A nanobody against a Minwuia DUF1499 protein

Target, a DUF1499 domain-containing protein from Minwuia: MIDFATFELNRKPNQFLLAPDGLCQNATPHERAPSFDLPADMLINRFRTVALAEPRVRVLEDERRRGQMVFVQKSKVFRFPDHVDVLAIEMPEGRSTIAVYSRSRLGYRDFGVNRRRVHDWLAKLEN

Starting nanobody: QVQLQESGGGLVQAGGSLRLSCAASGNTLNRGSFGWYRQAPGKEREFVAGITYGGMTFYADSVKGRFTISRDNAKNTVYLQMNSLKPEDTAVYYCAVTRGGVTWRPERQDYWGQGTQVTVSS

Structure prediction before any mutation:
Amino acid sequence: MIDFATFELNRKPNQFLLAPDGLCQNATPHERAPSFDLPADMLINRFRTVALAEPRVRVLEDERRRGQMVFVQKSKVFRFPDHVDVLAIEMPEGRSTIAVYSRSRLGYRDFGVNRRRVHDWLAKLEN
Amino acid sequence: QVQLQESGGGLVQAGGSLRLSCAASGNTLNRGSFGWYRQAPGKEREFVAGITYGGMTFYADSVKGRFTISRDNAKNTVYLQMNSLKPEDTAVYYCAVTRGGVTWRPERQDYWGQGTQVTVSS
Repeated sequence: MIDFATFELNRKPNQFLLAPDGLCQNATPHERAPSFDLPADMLINRFRTVALAEPRVRVLEDERRRGQMVFVQKSKVFRFPDHVDVLAIEMPEGRSTIAVYSRSRLGYRDFGVNRRRVHDWLAKLEN
Repeated sequence: QVQLQESGGGLVQAGGSLRLSCAASGNTLNRGSFGWYRQAPGKEREFVAGITYGGMTFYADSVKGRFTISRDNAKNTVYLQMNSLKPEDTAVYYCAVTRGGVTWRPERQDYWGQGTQVTVSS
């Protein structure tokens, strides 16, 4: 489980970080996170539901009391493990935002898989 | 174990400024999320401002643009600069911290300070 405040991105083109401004002290996000009109504990539970509905996904770590989880998805063809760390962040007035870090554990290039996963899962989270 | 001590409260005229400090002692706060809360007589304790370890800040709508939260990790201290104070800002101000996660719900905070009174006269 990464610490979003302190972790560093690796230099391989096999990762994607989406986070709100100010969260990551030692990593520059590839994309700024949206906000949501629901509480953070509902957001992390909805994210879990979306992730586990995807093929070949399972939970690696569950720290939902603190709003954080880790998933693994294995690719269909090569069975390569990709890890997805998620942190749900409470905002005032019953709103929330999110940080998501998706990366391949093997290989050098991901051909955009980690970016597409984050975009796809966030799109399903909003519906 | 963490102990939190607020300071900087007092009496001030409307339109004035105060700076609150919350000094932490005990183990580290480098990874904690820190919040300021306030409670006026007869009202529930409400969130005012929060700051994460990485410096991400949050504000209640009622104080946005007037209050600024900051932290000095070297001194284990968090500050609340309160400008353009109004009589409605009169309350006891509390600092609180949670270790791990980012939550501003009072029931999820791990440690609380004892509070400092802020009184804004018209």

The site spans a target strand (L87 to P92), loops around D3, G22 and R66, and the helical residue D41. At the start, the binder's CDR2 covers the G22 loop and the strand's nonpolar side chains, while CDR3 hydrogen-bonds to target E90 and forms salt bridges with D41 and E90. Numbering is sequential along each chain, not by an antibody scheme.

All structures and binding effects here are computed predictions, not experimental findings. Each trial mutates the reference, the best binder design so far.

1. G54E replaces a CDR2 glycine that grazes target G22, L23 and Q25. Modelled with the target, the variant is seemingly a much weaker binder and is discarded. No reliable binding mode emerges; a long, charged side chain may fit poorly against this loop.

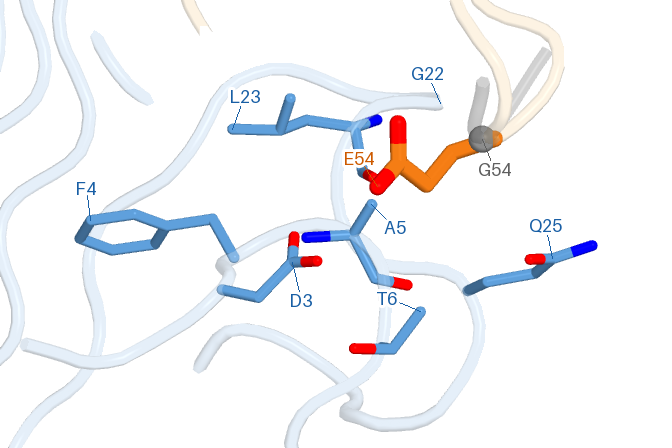
G54E overlaid on the reference pose near target G22, L23 and Q25, with the old side chain gray, the new one orange and target residues blue. These views use one predicted model apiece and draw its polar contacts as dashes; the discussion ignores those that don't recur across predictions.

2. V102F+P106A+R108Y alters CDR3. V102 rests on target I89 and shares a backbone hydrogen bond with E90, P106 has no lasting contact, and R108 pairs with target D41. Predicted binding is severely impaired, and the reference stays. The complex is too uncertain to implicate any one mutation.

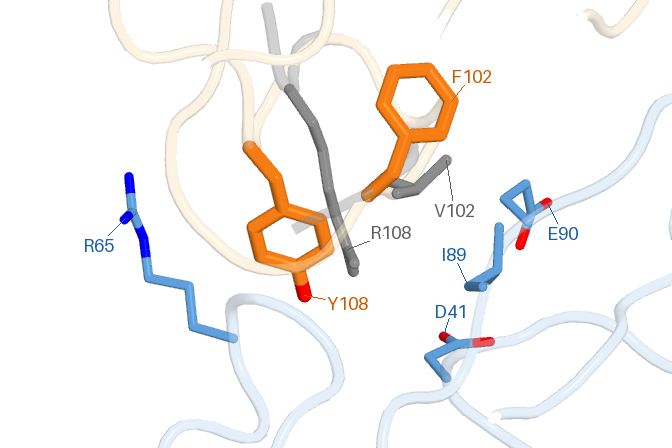
V102F and R108Y with target D41, R65, I89 and E90.

3. Y59I changes a CDR2 residue that only brushes target P92. The variant is predicted to bind better than the reference and takes its place. I59 touches P92 just as lightly, while binder R31 loses its salt bridge to target D3 and binder R105 its packing against target E90. These contacts do not explain the gain.

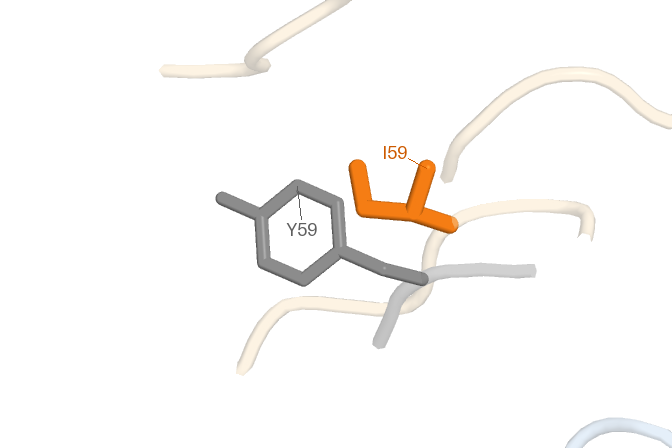
Y59I, with no target residue close enough to draw.

4. G101Y+V102N+R108Y replaces a CDR3 glycine that skims target R66 and L87, the valine on target I89, and the arginine that pairs with target D41 near the like-charged R65. This form is expected to grip the target far less tightly and is dropped. With no dependable structure, the cause remains open.

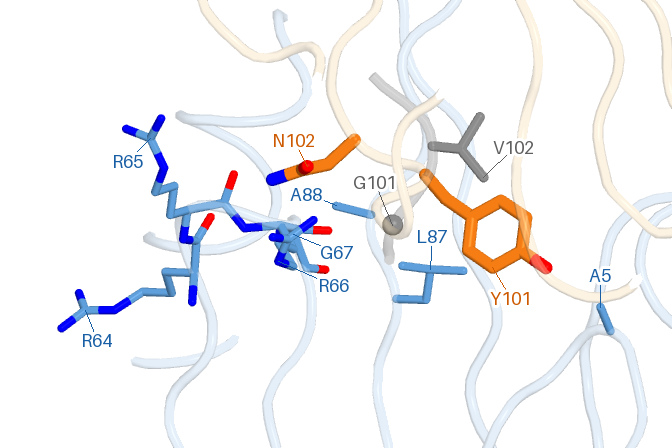
G101Y and V102N overlaid on the reference pose near target R66, L87 and A88.

5. G54S+V102N changes the glycine beside target L23 and the valine on target I89. Against the reference, it ranks far lower for predicted binding and is set aside. Its placement is unresolved. Trading valine for polar asparagine may cost nonpolar contact, but the mutations cannot be judged separately.

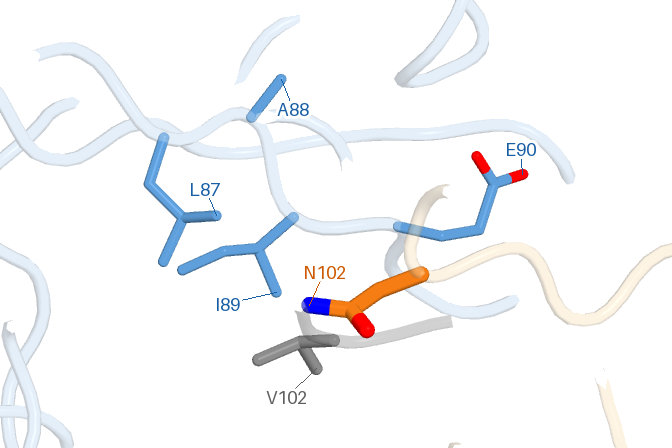
V102N beside target L87, A88, I89 and E90.

6. G101Y+V102N again replaces the glycine near target R66 and L87 and the valine on I89, leaving binder R108 intact. Binding probably deteriorates sharply, so the reference stands. The binder again finds no settled position, showing that this pair fares badly even without R108Y.

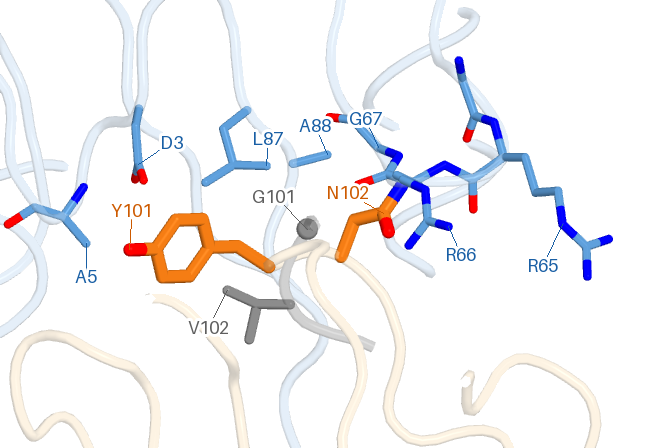
G101Y and V102N overlaid on the reference pose near target A5, R66 and L87.

7. G101Y+V102N+W104V repeats that pair and shrinks a tryptophan whose backbone hydrogen-bonds to target E90. In the modelled complex, the variant is seemingly a stronger binder, and it becomes the reference. Y101 lies against target A5, L23, L87 and I89 and hydrogen-bonds to D3 and the A5 backbone. N102 meets target E90, and V104 covers E90, M91 and P92. Binder F47 gains contact with target P92, and the R31 and R105 contacts lost in trial 3 return. However, binder T103 loses its hydrogen bond to target E90, and both salt bridges to D41 disappear. Only W104V separates this design from trial 6, so the smaller residue may let CDR3 settle with its new ring on the nonpolar patch.

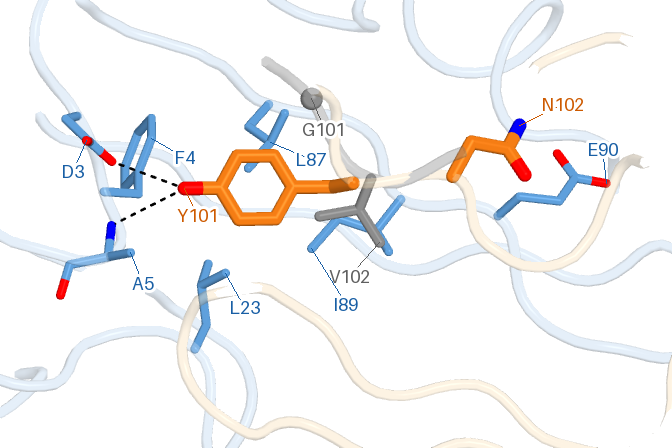
G101Y and V102N among target D3, A5, L23, L87, I89 and E90.

8. G54L+F58Y enlarges two CDR2 residues: the glycine grazing target A5, G22, L23 and Q25, and the phenylalanine on target I89, M91 and P92. Computed binding is greatly impaired, and neither is kept. No credible arrangement appears. Leucine may crowd the loop, or the added hydroxyl may suit its nonpolar surroundings poorly.

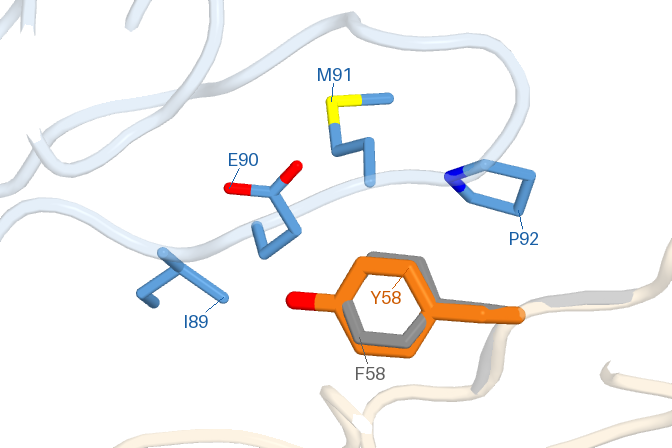
F58Y overlaid on the reference pose beside target I89, E90, M91 and P92.

9. G54S+R108Y changes the same glycine and an arginine that now hydrogen-bonds to the backbone of target R65. The variant is a better predicted binder than the reference, and both mutations are carried forward. S54 nestles against target A5 and L23, and its backbone hydrogen-bonds to Q25. Y108 hydrogen-bonds to target D41, with which binder R105 regains its salt bridge. Binder M56 loses a backbone hydrogen bond to target G22, and binder Y101 loses its bonds to D3 and A5. A snug serine and renewed pairing with D41 plausibly outweigh those losses, though neither mutation is isolated. Both appeared in earlier losing combinations, so context seems to matter.

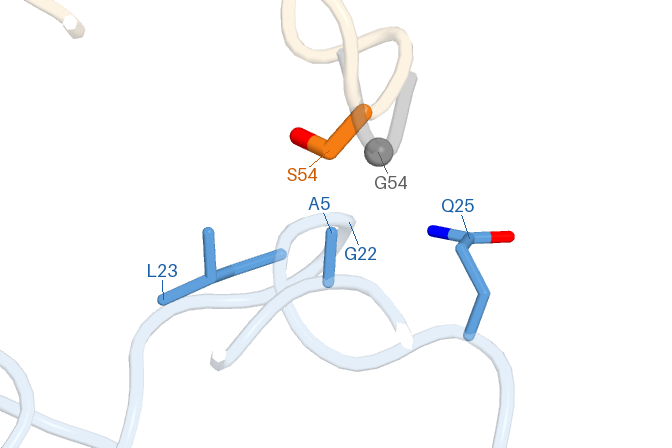
G54S beside target A5, G22, L23 and Q25.

10. Y101G+N102Y+Y108H removes the ring on target L23, L87 and I89, enlarges the asparagine on E90, and replaces the tyrosine bonded to D41. This form is predicted to hold the target much less tightly and is rejected. Its position is uncertain; uncovering the nonpolar patch is one plausible cost.

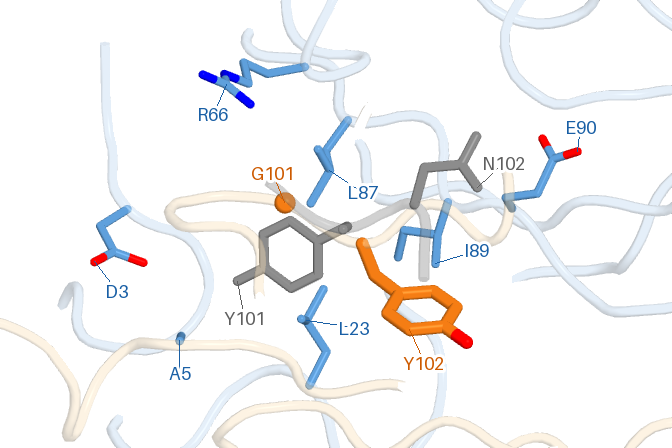
Y101G and N102Y with target L23, L87, I89 and E90.

11. Y101G+N102Y+R105S makes the same changes at 101 and 102 and removes an arginine that pairs with target D41 and leans on E90. It ranks far below the reference for computed binding and is not retained. Again no trustworthy complex forms. The shared pair is suspect, although each of these two trials also alters a partner of target D41.

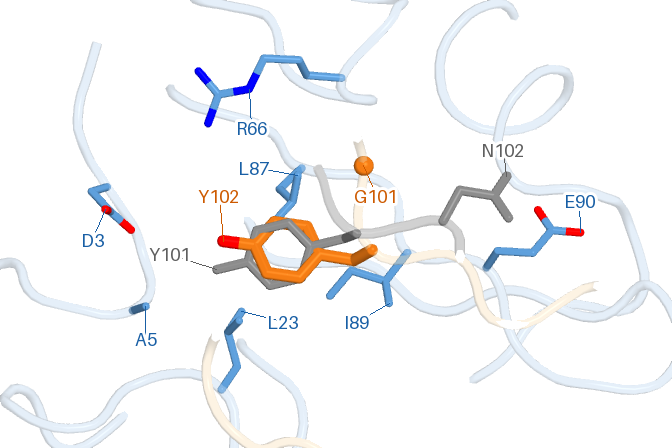
Y101G and N102Y near target L23, R66, L87, I89 and E90.

12. S54D+Y108W replaces the serine contacting target A5, L23 and Q25 and the tyrosine bonded to D41. Binding probably deteriorates greatly, and the reference stays. D54 retains only target A5, while W108 lies against A40, D41 and R65 without the hydrogen bond. Binder Y101 recovers its bonds to target D3 and A5, and binder N102 trades its E90 contact for a hydrogen bond to the A88 backbone. These gains apparently cannot offset the losses. As with G54E, an acid may be unwelcome beside the L23 loop.

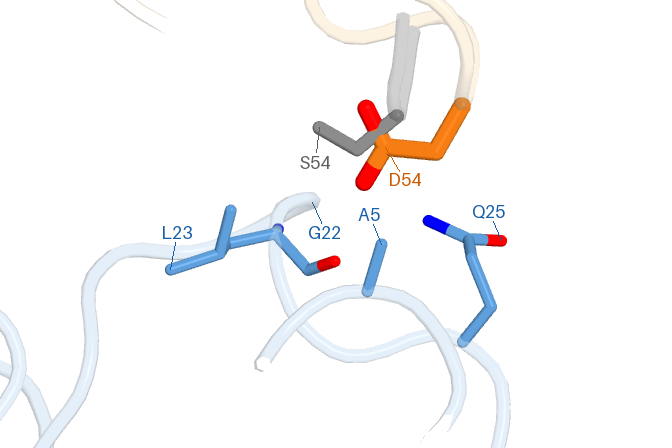
S54D beside target A5, G22, L23 and Q25.

13. R99S+Q109L changes a CDR3 arginine that brushes target R66 and a glutamine with no steady target contact. As modelled, the variant is seemingly a far weaker binder and is discarded. It has no well-defined placement, and such sparse original contacts offer no explanation.

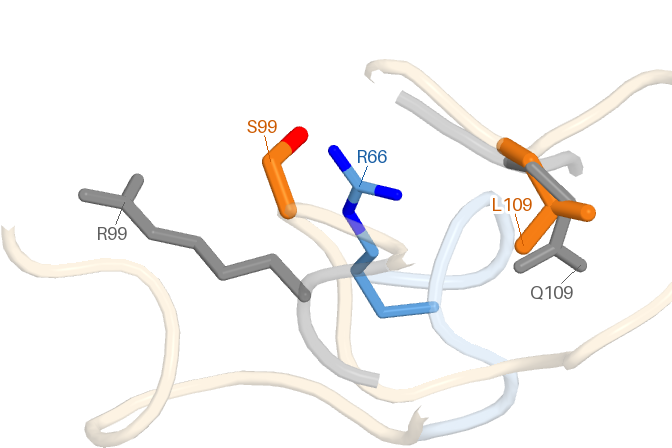
R99S and Q109L overlaid on the reference pose, with target R66.

14. T98N+V104R replaces a threonine lacking stable target contact and the valine on target E90, M91 and P92. Predicted binding is heavily impaired, so neither mutation stays. No convincing complex results. Despite the nearby acids, arginine may be too long for the valine's place, though T98N could also contribute.

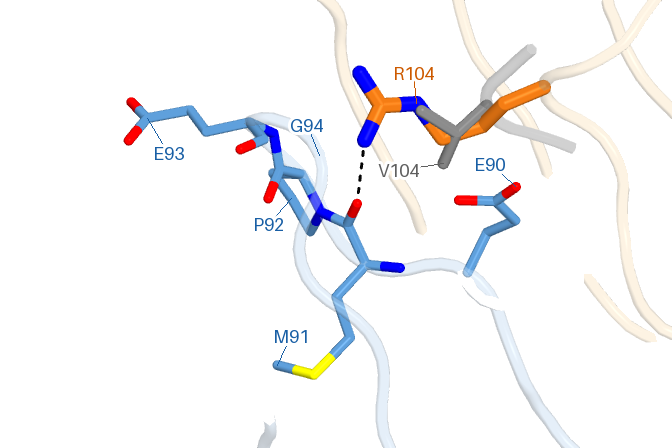
V104R beside target E90, M91, P92 and E93.

15. Y101F+V104W strips the hydroxyl from the ring on target L23, L87 and I89 and restores tryptophan in place of the valine over E90 to P92. The variant is expected to bind much worse than the reference and is dropped. Its binding mode is undetermined. The result echoes trial 6, suggesting that a ring at 101 and tryptophan at 104 conflict when 102 is asparagine, but the hydroxyl may matter too.

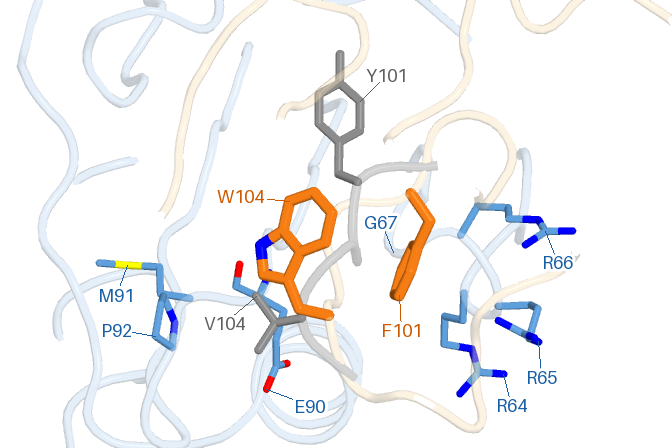
Y101F and V104W overlaid on the reference pose near target R66, E90, M91 and P92.

16. Q109L alone changes the CDR3 glutamine that makes no persistent target contact. This form is predicted to grip far less tightly, and the reference is kept. The complex becomes uncertain, perhaps through altered loop shape, as contacts give no explanation. This mutation could account for trial 13 without R99S.

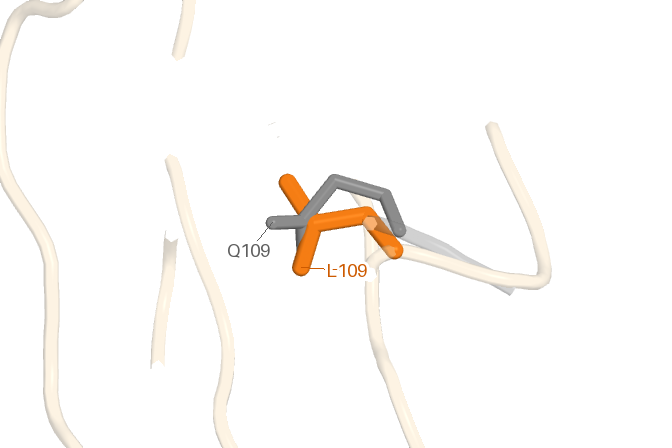
Q109L overlaid on the reference pose, with no target residue close enough to draw.

17. G100V adds a branched side chain to a CDR3 glycine that grazes target R66. It ranks far below the reference for predicted binding and is rejected. V100 presses against R66, so closer contact is not enough; the loop may need glycine's backbone freedom.

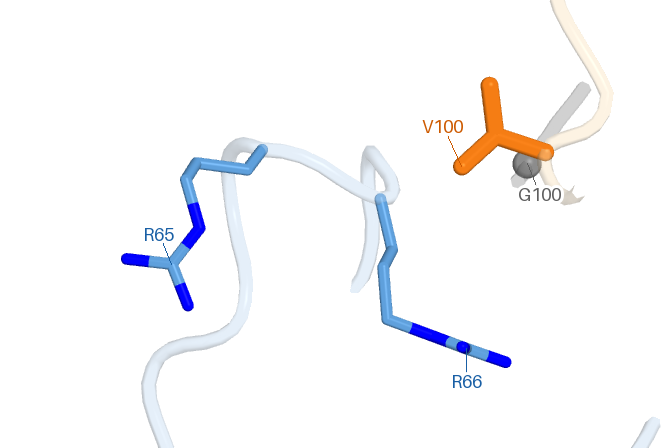
G100V beside target R65 and R66.

The best design comes from trial 9 and carries G54S+Y59I+G101Y+V102N+W104V+R108Y. It is predicted to bind far better than the start, with a confidently modelled interface.

Final nanobody: QVQLQESGGGLVQAGGSLRLSCAASGNTLNRGSFGWYRQAPGKEREFVAGITYSGMTFIADSVKGRFTISRDNAKNTVYLQMNSLKPEDTAVYYCAVTRGYNTVRPEYQDYWGQGTQVTVSS

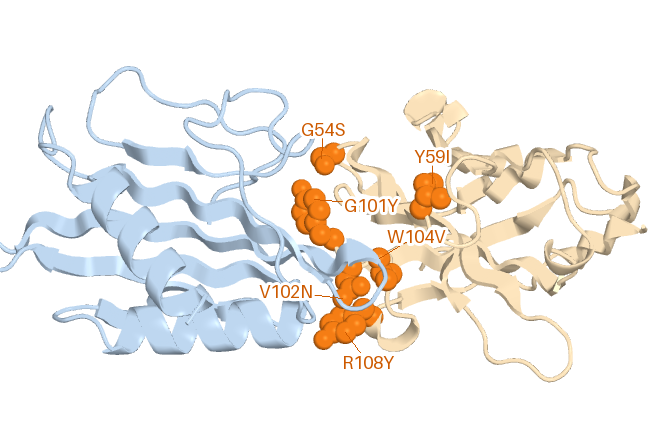
The final complex, with the target pale blue, the binder pale orange and side chains that differ from the start as orange spheres.

The predictions favor nonpolar cover for target L23, L87, I89, M91 and P92, supplied by binder F47, M56, F58, Y101 and V104. The tyrosine at 101 is favored together with a compact valine at 104, with N102 lying against target E90. Near the target's D3 and L23 loops, binder Y53 offers a hydrogen bond and a small, neutral serine fits at 54. Target D41 is served by a positive charge at binder 105 and a hydrogen-bonding tyrosine at 108. Isoleucine is preferred at 59, for unclear reasons.

The predictions argue against acids at binder 54, valine at 100 and leucine at 109. Less certainly, because the evidence comes from combined mutations, they discourage bulk at 54, large residues at 104 alongside a ring at 101, and aromatic residues at 102.